# Editing a nanobody against a metallo-beta-lactamase domain protein

The target is a metallo-beta-lactamase domain-containing protein from Myxococcales, possibly a single domain of it: MSGAKVKAPRKGFSEWTVVGEPSLDRVGHRLWLIKGYVPGMQLGRWMAVARREDGSLVIHNPVALPEAEMSCIDEWGPVGVIVVPNRFHRLDAAPFHQRYPKAKVVCPAGARAKVEEVVPVDLVYGELEADAVVSLRHVAGLDDSEGVMTVHDEDGTTLVLNDLLFNMEHGKGLAGLVFRVLGSTGGPRVTRLFKMLALKDKTALREALRSLADTEDLVRVVPGHGRIIDEDPAGTLRAVAERL

The starting nanobody, numbered sequentially along the chain, is: QVQLQESGGGLVAAGGSLRLSCAASGNTFGIVIMGWYRQAPGKERELVASIFFNGLTIYADSVKGRFTISRDNAKNTVYLAMASLKPEDTAVYYCAAGDADDYYGILAGVDPFAYWGQGTQVTVSS

Predicted structure:
Amino acid sequence: MSGAKVKAPRKGFSEWTVVGEPSLDRVGHRLWLIKGYVPGMQLGRWMAVARREDGSLVIHNPVALPEAEMSCIDEWGPVGVIVVPNRFHRLDAAPFHQRYPKAKVVCPAGARAKVEEVVPVDLVYGELEADAVVSLRHVAGLDDSEGVMTVHDEDGTTLVLNDLLFNMEHGKGLAGLVFRVLGSTGGPRVTRLFKMLALKDKTALREALRSLADTEDLVRVVPGHGRIIDEDPAGTLRAVAERL
Amino acid sequence: QVQLQESGGGLVAAGGSLRLSCAASGNTFGIVIMGWYRQAPGKERELVASIFFNGLTIYADSVKGRFTISRDNAKNTVYLAMASLKPEDTAVYYCAAGDADDYYGILAGVDPFAYWGQGTQVTVSS
Repeated sequence: MSGAKVKAPRKGFSEWTVVGEPSLDRVGHRLWLIKGYVPGMQLGRWMAVARREDGSLVIHNPVALPEAEMSCIDEWGPVGVIVVPNRFHRLDAAPFHQRYPKAKVVCPAGARAKVEEVVPVDLVYGELEADAVVSLRHVAGLDDSEGVMTVHDEDGTTLVLNDLLFNMEHGKGLAGLVFRVLGSTGGPRVTRLFKMLALKDKTALREALRSLADTEDLVRVVPGHGRIIDEDPAGTLRAVAERL
Repeated sequence: QVQLQESGGGLVAAGGSLRLSCAASGNTFGIVIMGWYRQAPGKERELVASIFFNGLTIYADSVKGRFTISRDNAKNTVYLAMASLKPEDTAVYYCAAGDADDYYGILAGVDPFAYWGQGTQVTVSS
């Protein structure tokens, strides 16, 4: 019964709300990925939990899990940072802030006003001191509305993106038609909707995507929605940049 | 909060034309999509046409080629030009608007709208 019984609230949840049956995958020694769901929709979403050199955790795009899975996260390390990665992905920000009141809340600079409607923001991207494992940077061309979390792990580097990149298949029915019209499905892409809402400088974004494709030891790209990109992630980012 | 005011409905003979208007007022800064739905008696409300702030449009198959949606961004007003009207177009027509805070609804494209007008009756006589 994933998501059909609970509507997405406009300003996010005010209390801990587990939607559907989220699943946790320990994809590396320093990175866990959680597939969650948007309430009332067939749309998945990704939370990434990265463990820094000092053992503290960075939670990117919070997704509330059942207590058993949250206990696994709590045992992995103290939560030091909660990242709200754009102005749209605020759904679980307030519940995570309540659960981890000592964690710093970080968002892109261009998202700050909207994120502050639901939680206090301590820092923006670039102000959080990077370590050898985790960094947060704005992606050019978006007026600082989104960025990338880079996670260096033993098996290679993962880029964690958000709505900048979708990797969804075409769906059926009227909803599938609307997604196709909005350019949201059909494989890895910057959607037409994202371009309308966030894109300010196409040339700068294309160059930024090509630079991300040149990331040393790149083994994985996590999109905002859809399947993880782990087959030729560099080639995929270059193709997305070309089609921009 | 956003208020939507429809106008332009009425009675028209089959084959005729009408032009509906919907003016948005209030806090309209974040409005990214506006559109028209209709509901005939005993039927579910259905999408007629929608338009994004950049001019991208979506039409229901039943109205393609006959209806045209357009937007005056300076006035925050959307228009529905209806031509070649048929008795089956008889319905209450509702203006709707959605903003960026309704992002998940906009992504689904099925019900992205947080704001609704009170409706205007269109009656097409045979």

All structures and binding outcomes here come from prediction, and none has been measured.

## 1. Phe53Trp+Ile58Phe

Problem: In the binder's CDR2, Phe53 rests on target Met196, and Ile58 on target Val178 and Val181. What does enlarging both do?

Solution: The modelled interaction gets much weaker, so the starting design remains the incumbent, the best so far. The variant has no reliable pose. Either larger ring may crowd the target's helices.

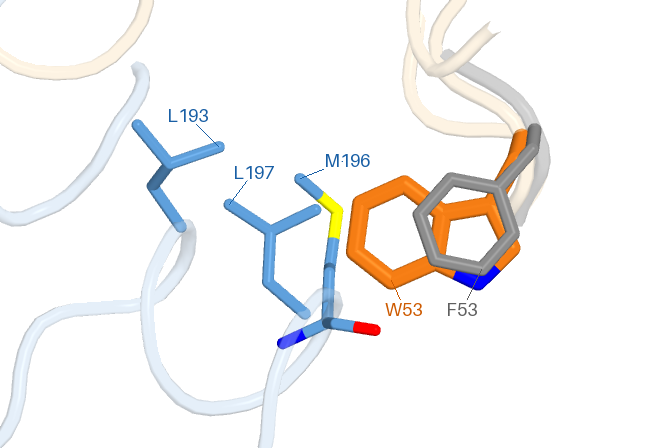
Phe53Trp overlaid on the earlier pose near target Leu193, Met196 and Leu197, with the old side chain gray, the new one orange and target residues blue. Dashes in these pictures mark polar contacts in a single prediction; the text counts only contacts that most of the models share.

## 2. Tyr103Phe+Tyr115Gln

Problem: In CDR3, binder Tyr103 lies against target Phe88, Asp163, Leu193 and Leu197 and hydrogen-bonds to Asp163, while binder Tyr115 grazes target Arg10. How does replacing these tyrosines turn out?

Solution: It is a predicted loss, and the incumbent stays. The placement becomes uncertain. Phenylalanine lacks the hydroxyl that suits Asp163, a plausible cause, though Gln115 may contribute.

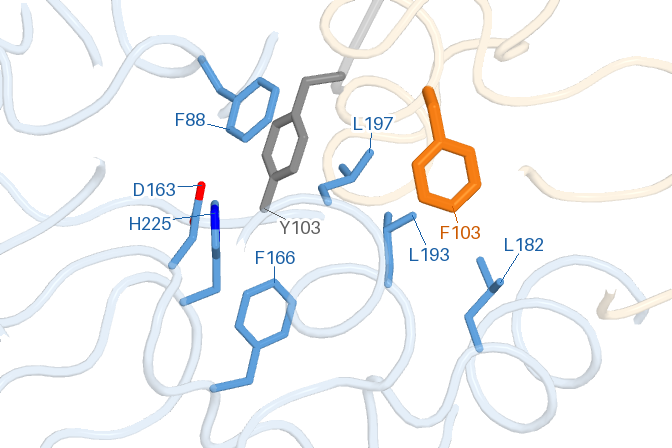
Tyr103Phe overlaid on the earlier pose, with target Phe88, Asp163, Leu193 and Leu197.

## 3. Asn54Tyr+Ala100Leu

Problem: Binder Asn54 contacts target Met196, and binder Ala100 just reaches target Phe88. What follows from bulkier side chains here?

Solution: The pair is expected to reduce affinity sharply and is dropped. No dependable complex emerges. Despite their nonpolar neighbours, one or both sites may lack room.

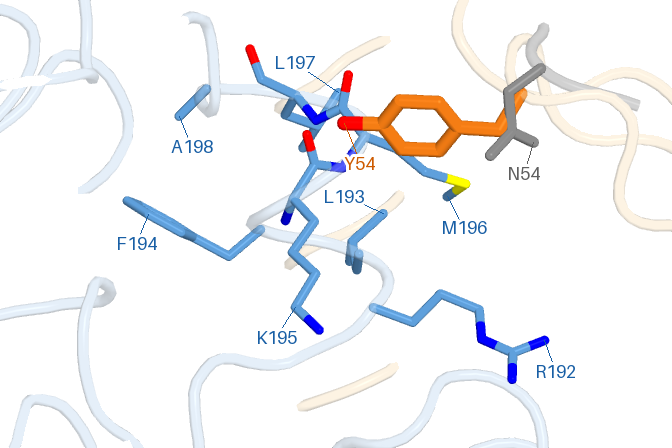
Asn54Tyr overlaid on the earlier pose, beside target Arg192, Lys195 and Met196.

## 4. Tyr104Phe+Gly105Arg

Problem: Binder Tyr104 nestles among target Ala8, Val38, Met41 and Leu91, whereas binder Gly105 has no consistent partner. What if the first loses its hydroxyl and the second gains a charge?

Solution: A large predicted loss leaves the incumbent in place. With no trustworthy pose, contacts cannot explain the result, and neither edit can be blamed individually.

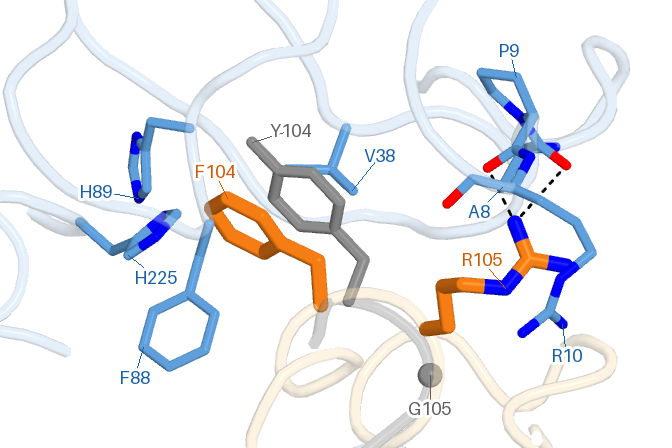
Tyr104Phe+Gly105Arg, with target Ala8, Arg10, Val38 and Phe88.

## 5. Tyr104Ile+Ala108Phe

Problem: Binder Tyr104 and Ala108 both touch target Met41, the tyrosine also meeting Ala8, Val38 and Leu91. What happens when position 108 carries the ring instead?

Solution: The modelled interaction weakens greatly, and both edits are discarded. The binder finds no clear position. Isoleucine may fill the tyrosine's site poorly, or phenylalanine may overfill the alanine's.

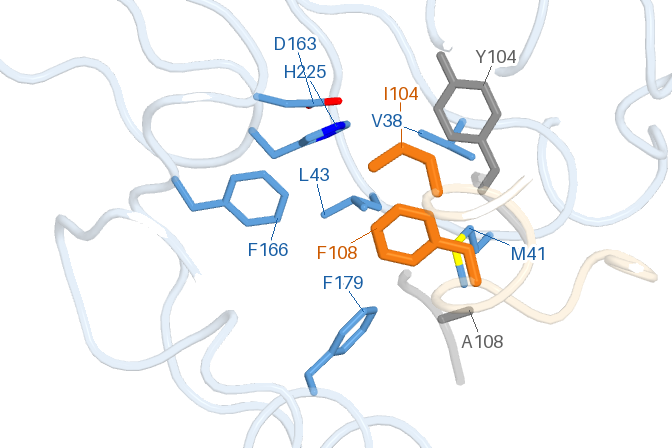
Tyr104Ile+Ala108Phe, with target Val38, Met41, Leu43 and Phe179.

## 6. Leu56Ala+Asp101Ile

Problem: Binder Leu56 leans on target Arg192. Binder Asp101 forms salt bridges with target Arg90 and Lys114 but sits near the like-charged Glu117. How do a shorter residue 56 and an uncharged residue 101 fare?

Solution: They are expected to reduce affinity greatly, so the incumbent holds. The pose is unresolved. Losing the salt bridges probably costs more than escaping Glu117 saves, and alanine also offers less packing surface.

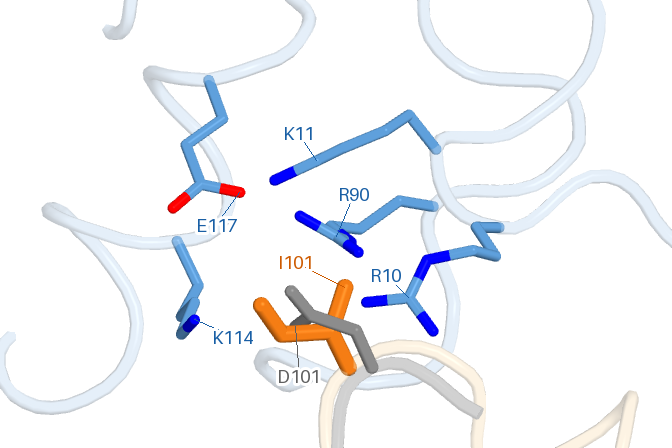
Asp101Ile overlaid on the earlier pose, among target Arg90, Lys114 and Glu117.

## 7. Val32Pro+Tyr104Lys

Problem: Val32, in the binder's CDR1, touches target Leu197, and binder Tyr104 occupies the patch around target Val38, Met41 and Leu91. What do proline and lysine do here?

Solution: The predicted loss is large, and neither is kept. No convincing pose remains. Lysine would bring charge into a greasy site, while proline could distort CDR1.

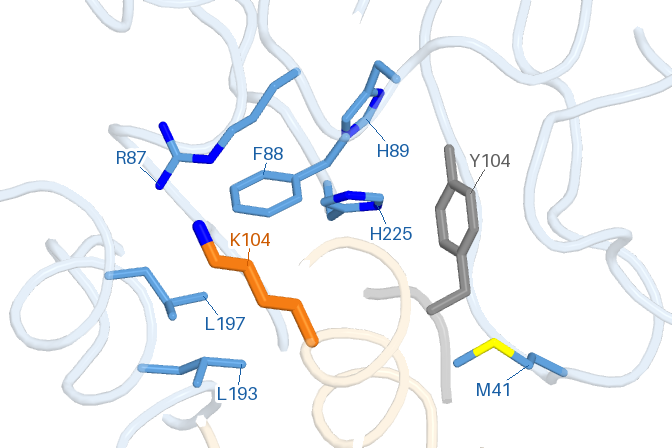
Tyr104Lys overlaid on the earlier pose, with target Met41, Phe88 and His89.

## 8. Tyr104Phe+Gly109Phe

Problem: Binder Tyr104 contacts target Ala8, Val38, Met41 and Leu91, and binder Gly109 brushes target Val178. What comes of phenylalanine at both positions?

Solution: The modelled interaction gets stronger, making this the new incumbent. Phe104 keeps Val38, Met41 and Leu91 but exchanges Ala8 for target Phe88 and His89. Phe109 covers target Leu174 and Val178, and binder Val110 now meets Met41. Extra nonpolar burial is the likely benefit. Since Tyr104Phe also appears in design 4, its effect may depend on the accompanying edit.

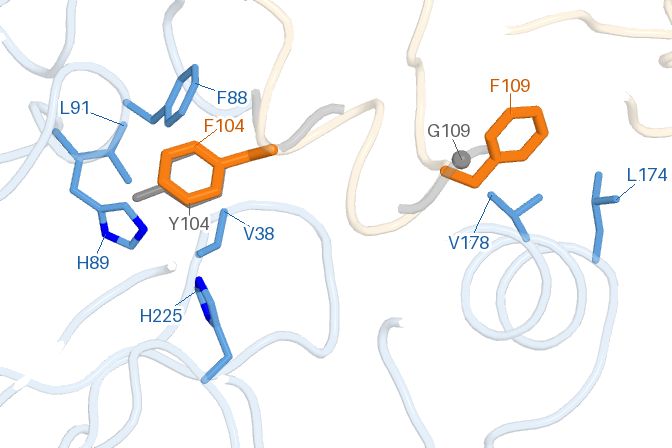
Tyr104Phe+Gly109Phe, with target Val38, Phe88, His89, Leu174 and Val178.

## 9. Phe104Arg+Leu107Ile

Problem: Binder Phe104 sits among target Val38, Met41, Phe88, His89 and Leu91, and binder Leu107 among target Leu43, Phe166, Phe179 and Leu193. What is the effect of a charge in one site and an isomer in the other?

Solution: The edits are expected to reduce affinity severely, and design 8 stays. The complex cannot be placed reliably. Arginine, like lysine earlier, probably suits this nonpolar site badly, though isoleucine's different branching could also matter.

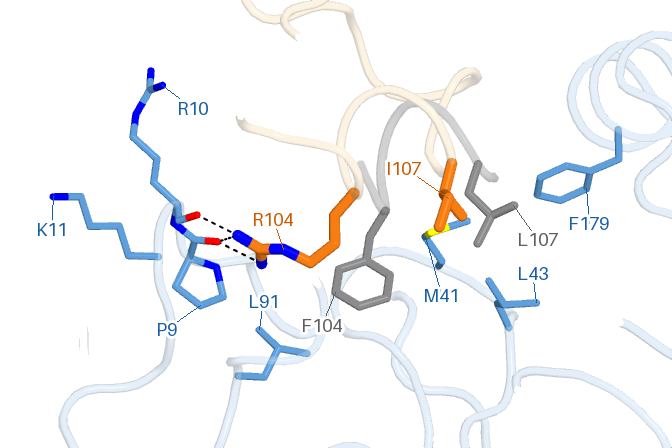
Phe104Arg+Leu107Ile, with target Met41, Leu43, Leu91 and Phe179.

## 10. Phe104Leu+Phe109Gly

Problem: Binder Phe104 fills the site by target Phe88 and His89, while binder Phe109 covers target Leu174 and Val178. What if both rings go?

Solution: The modelled interaction becomes far weaker, leaving the incumbent unchanged. No pose is well supported. Because the starting design is placed well with Gly109, suspicion falls on Leu104, which may be a poor substitute for a flat ring.

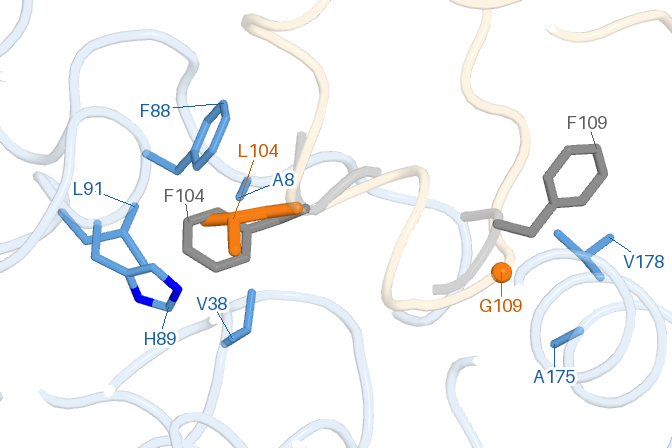
Phe104Leu+Phe109Gly, with target Val38, Phe88, His89 and Val178.

## 11. Phe53Met+Ala114Ile

Problem: Binder Phe53 lies on target Met196, and binder Ala114 skims target Arg10. How do methionine and isoleucine compare?

Solution: Predicted affinity is about the same, so design 8 continues. Met53 keeps the Met196 contact, and Ile114 presses against Arg10. Position 53 apparently does not need a ring.

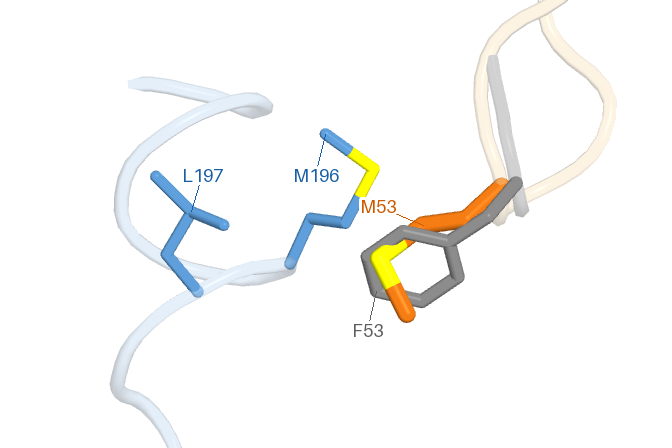
Phe53Met beside target Met196 and Leu197.

## 12. Leu56Tyr+Gly105Val

Problem: In the incumbent, binder Leu56 touches target Val181, and binder Gly105 lightly meets target Met41. What does added bulk do at these sites?

Solution: It brings a large predicted loss and is not carried forward. The binding geometry is left in doubt. Tyrosine may crowd the target helix, or valine's branching near the backbone may strain CDR3.

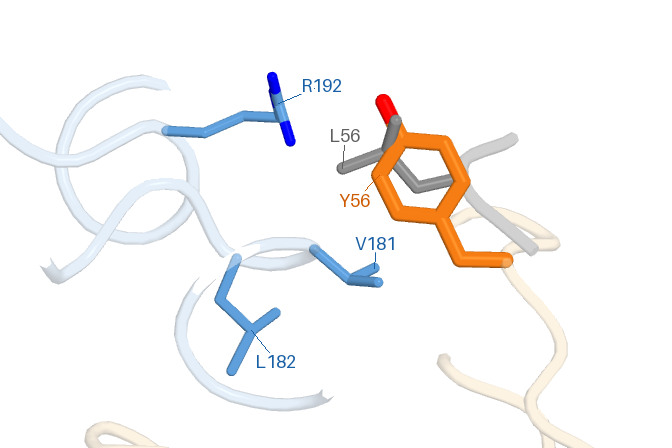
Leu56Tyr near target Val181, Leu182 and Arg192.

## 13. Tyr103Lys+Ala108Lys

Problem: Binder Tyr103 hydrogen-bonds to target Asp163 amid Phe88, Leu193 and Leu197, and binder Ala108 abuts target Met41. How does a pair of lysines fare?

Solution: The modelled interaction gets much weaker, and the incumbent stands. No credible pose results. Lys103 could in principle pair with Asp163, but both charges would probably face largely nonpolar surroundings.

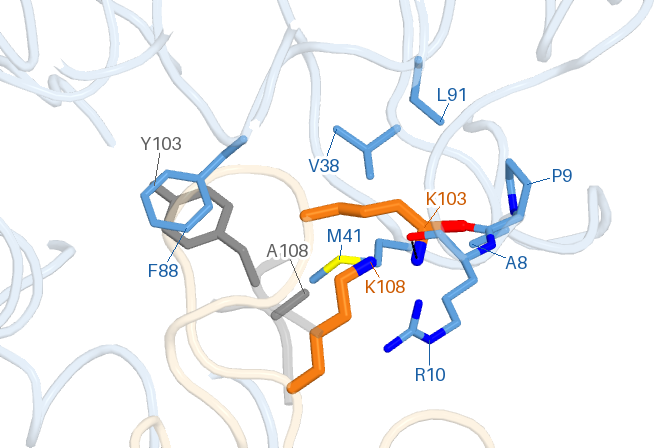
Tyr103Lys+Ala108Lys, with target Val38, Met41, Phe88 and Leu91.

## 14. Phe53Lys+Gly105Arg

Problem: Binder Phe53 contacts target Met196, while binder Gly105 only grazes target Met41. What happens when both become positively charged?

Solution: The pair is expected to enhance affinity and becomes the incumbent. Lys53 still lies against Met196, and Arg105 hydrogen-bonds to the backbone of target Ala8, although binder Leu56 loses target Val181. The new bond may help, but neither edit is tested alone. Design 4 also has Phe104 and Arg105, so the difference in outcome presumably involves Phe109, Lys53 or both.

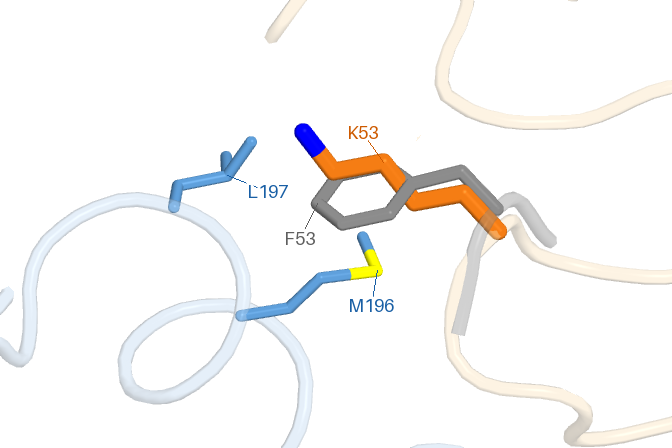
Phe53Lys beside target Met196 and Leu197.

## 15. Asp102Glu+Arg105Glu

Problem: Binder Asp102 forms a salt bridge with target Arg10, and binder Arg105 bonds to the backbone of target Ala8. What does glutamate do in each place?

Solution: The result is a steep predicted loss, so design 14 remains. Its successor here has no settled pose. Glutamate cannot donate arginine's hydrogen bond, and the longer acid at 102 may misalign the salt bridge.

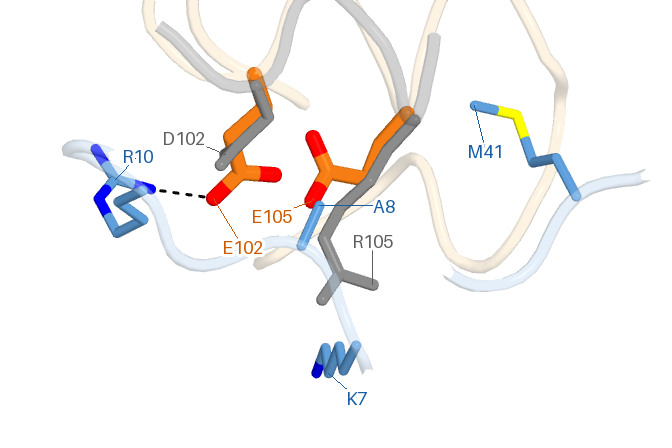
Asp102Glu+Arg105Glu, with target Lys7, Ala8 and Arg10.

## 16. Asn54Asp+Ala100Asp

Problem: Binder Asn54 touches target Met196, and binder Ala100 has slight contact with target Phe88. What do aspartates do here?

Solution: They give a predicted gain and are kept. Asp54 retains Met196 and forms a salt bridge with target Arg192, while Asp100 pairs with target Arg87 and rests on Phe88. Binder Val32, Leu56 and Asp99 regain target Leu197, Val181 and Arg10, respectively, whereas binder Ile58 and Val110 lose target Val178 and Met41. Compact acids probably suit the nearby arginines better than the bulky residues of design 3, though their separate contributions are unknown.

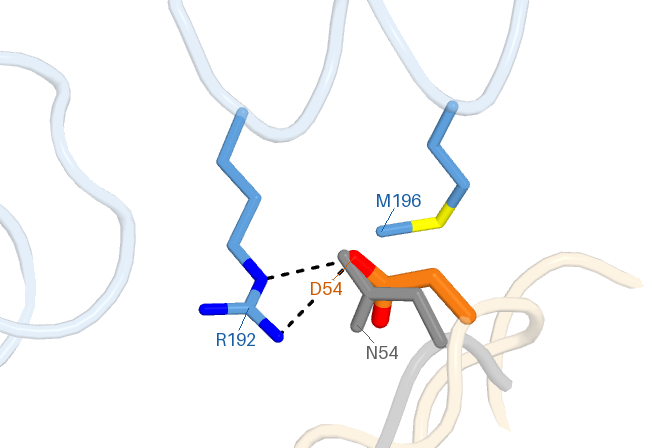
Asn54Asp with target Arg192 and Met196.

## The overall best

Design 16, carrying Phe53Lys+Asn54Asp+Ala100Asp+Tyr104Phe+Gly105Arg+Gly109Phe, has a confidently modelled interface and a large predicted gain over the start.

Its sequence is: QVQLQESGGGLVAAGGSLRLSCAASGNTFGIVIMGWYRQAPGKERELVASIFKDGLTIYADSVKGRFTISRDNAKNTVYLAMASLKPEDTAVYYCAAGDDDDYFRILAFVDPFAYWGQGTQVTVSS

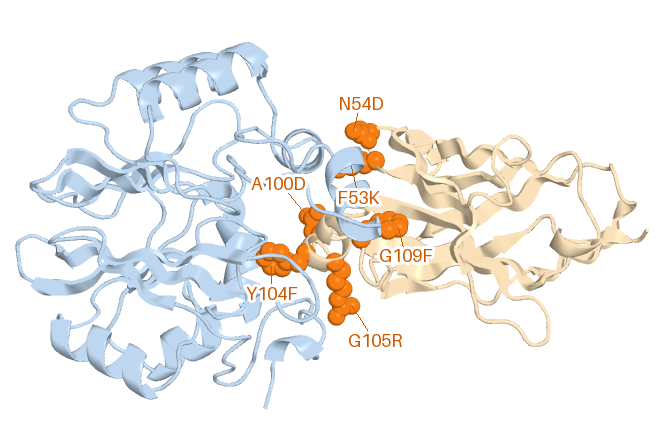
The whole final complex, with the target pale blue, the binder pale orange and side chains that differ from the start as orange spheres.

## What this target wants

The predictions favor a nonpolar CDR3 core bordered by acids. In the binder, Tyr103 supplies a ring and a hydroxyl for target Asp163, Phe104 fills the site around target Val38 and Phe88, and Leu107 meets target Phe166 and Phe179. Small Ala108 fits against target Met41, and Phe109 covers target Val178.

Around this core, they favor binder aspartates facing the target's positive charges: 54 with Arg192, 99 and 102 with Arg10, 100 with Arg87, 101 with Lys11, Arg90 and Lys114, and 111 with Lys7. Binder Arg105 can reach the target backbone, and position 53 accommodates phenylalanine, methionine or lysine against target Met196.

The predictions disfavor variants that put charge at binder positions 103, 104 or 108, remove the ring at 104 or the acid at 101, or introduce large aromatics at 54, 56, 58 or 108. Every edit comes with a partner, so these preferences are inferences from combinations.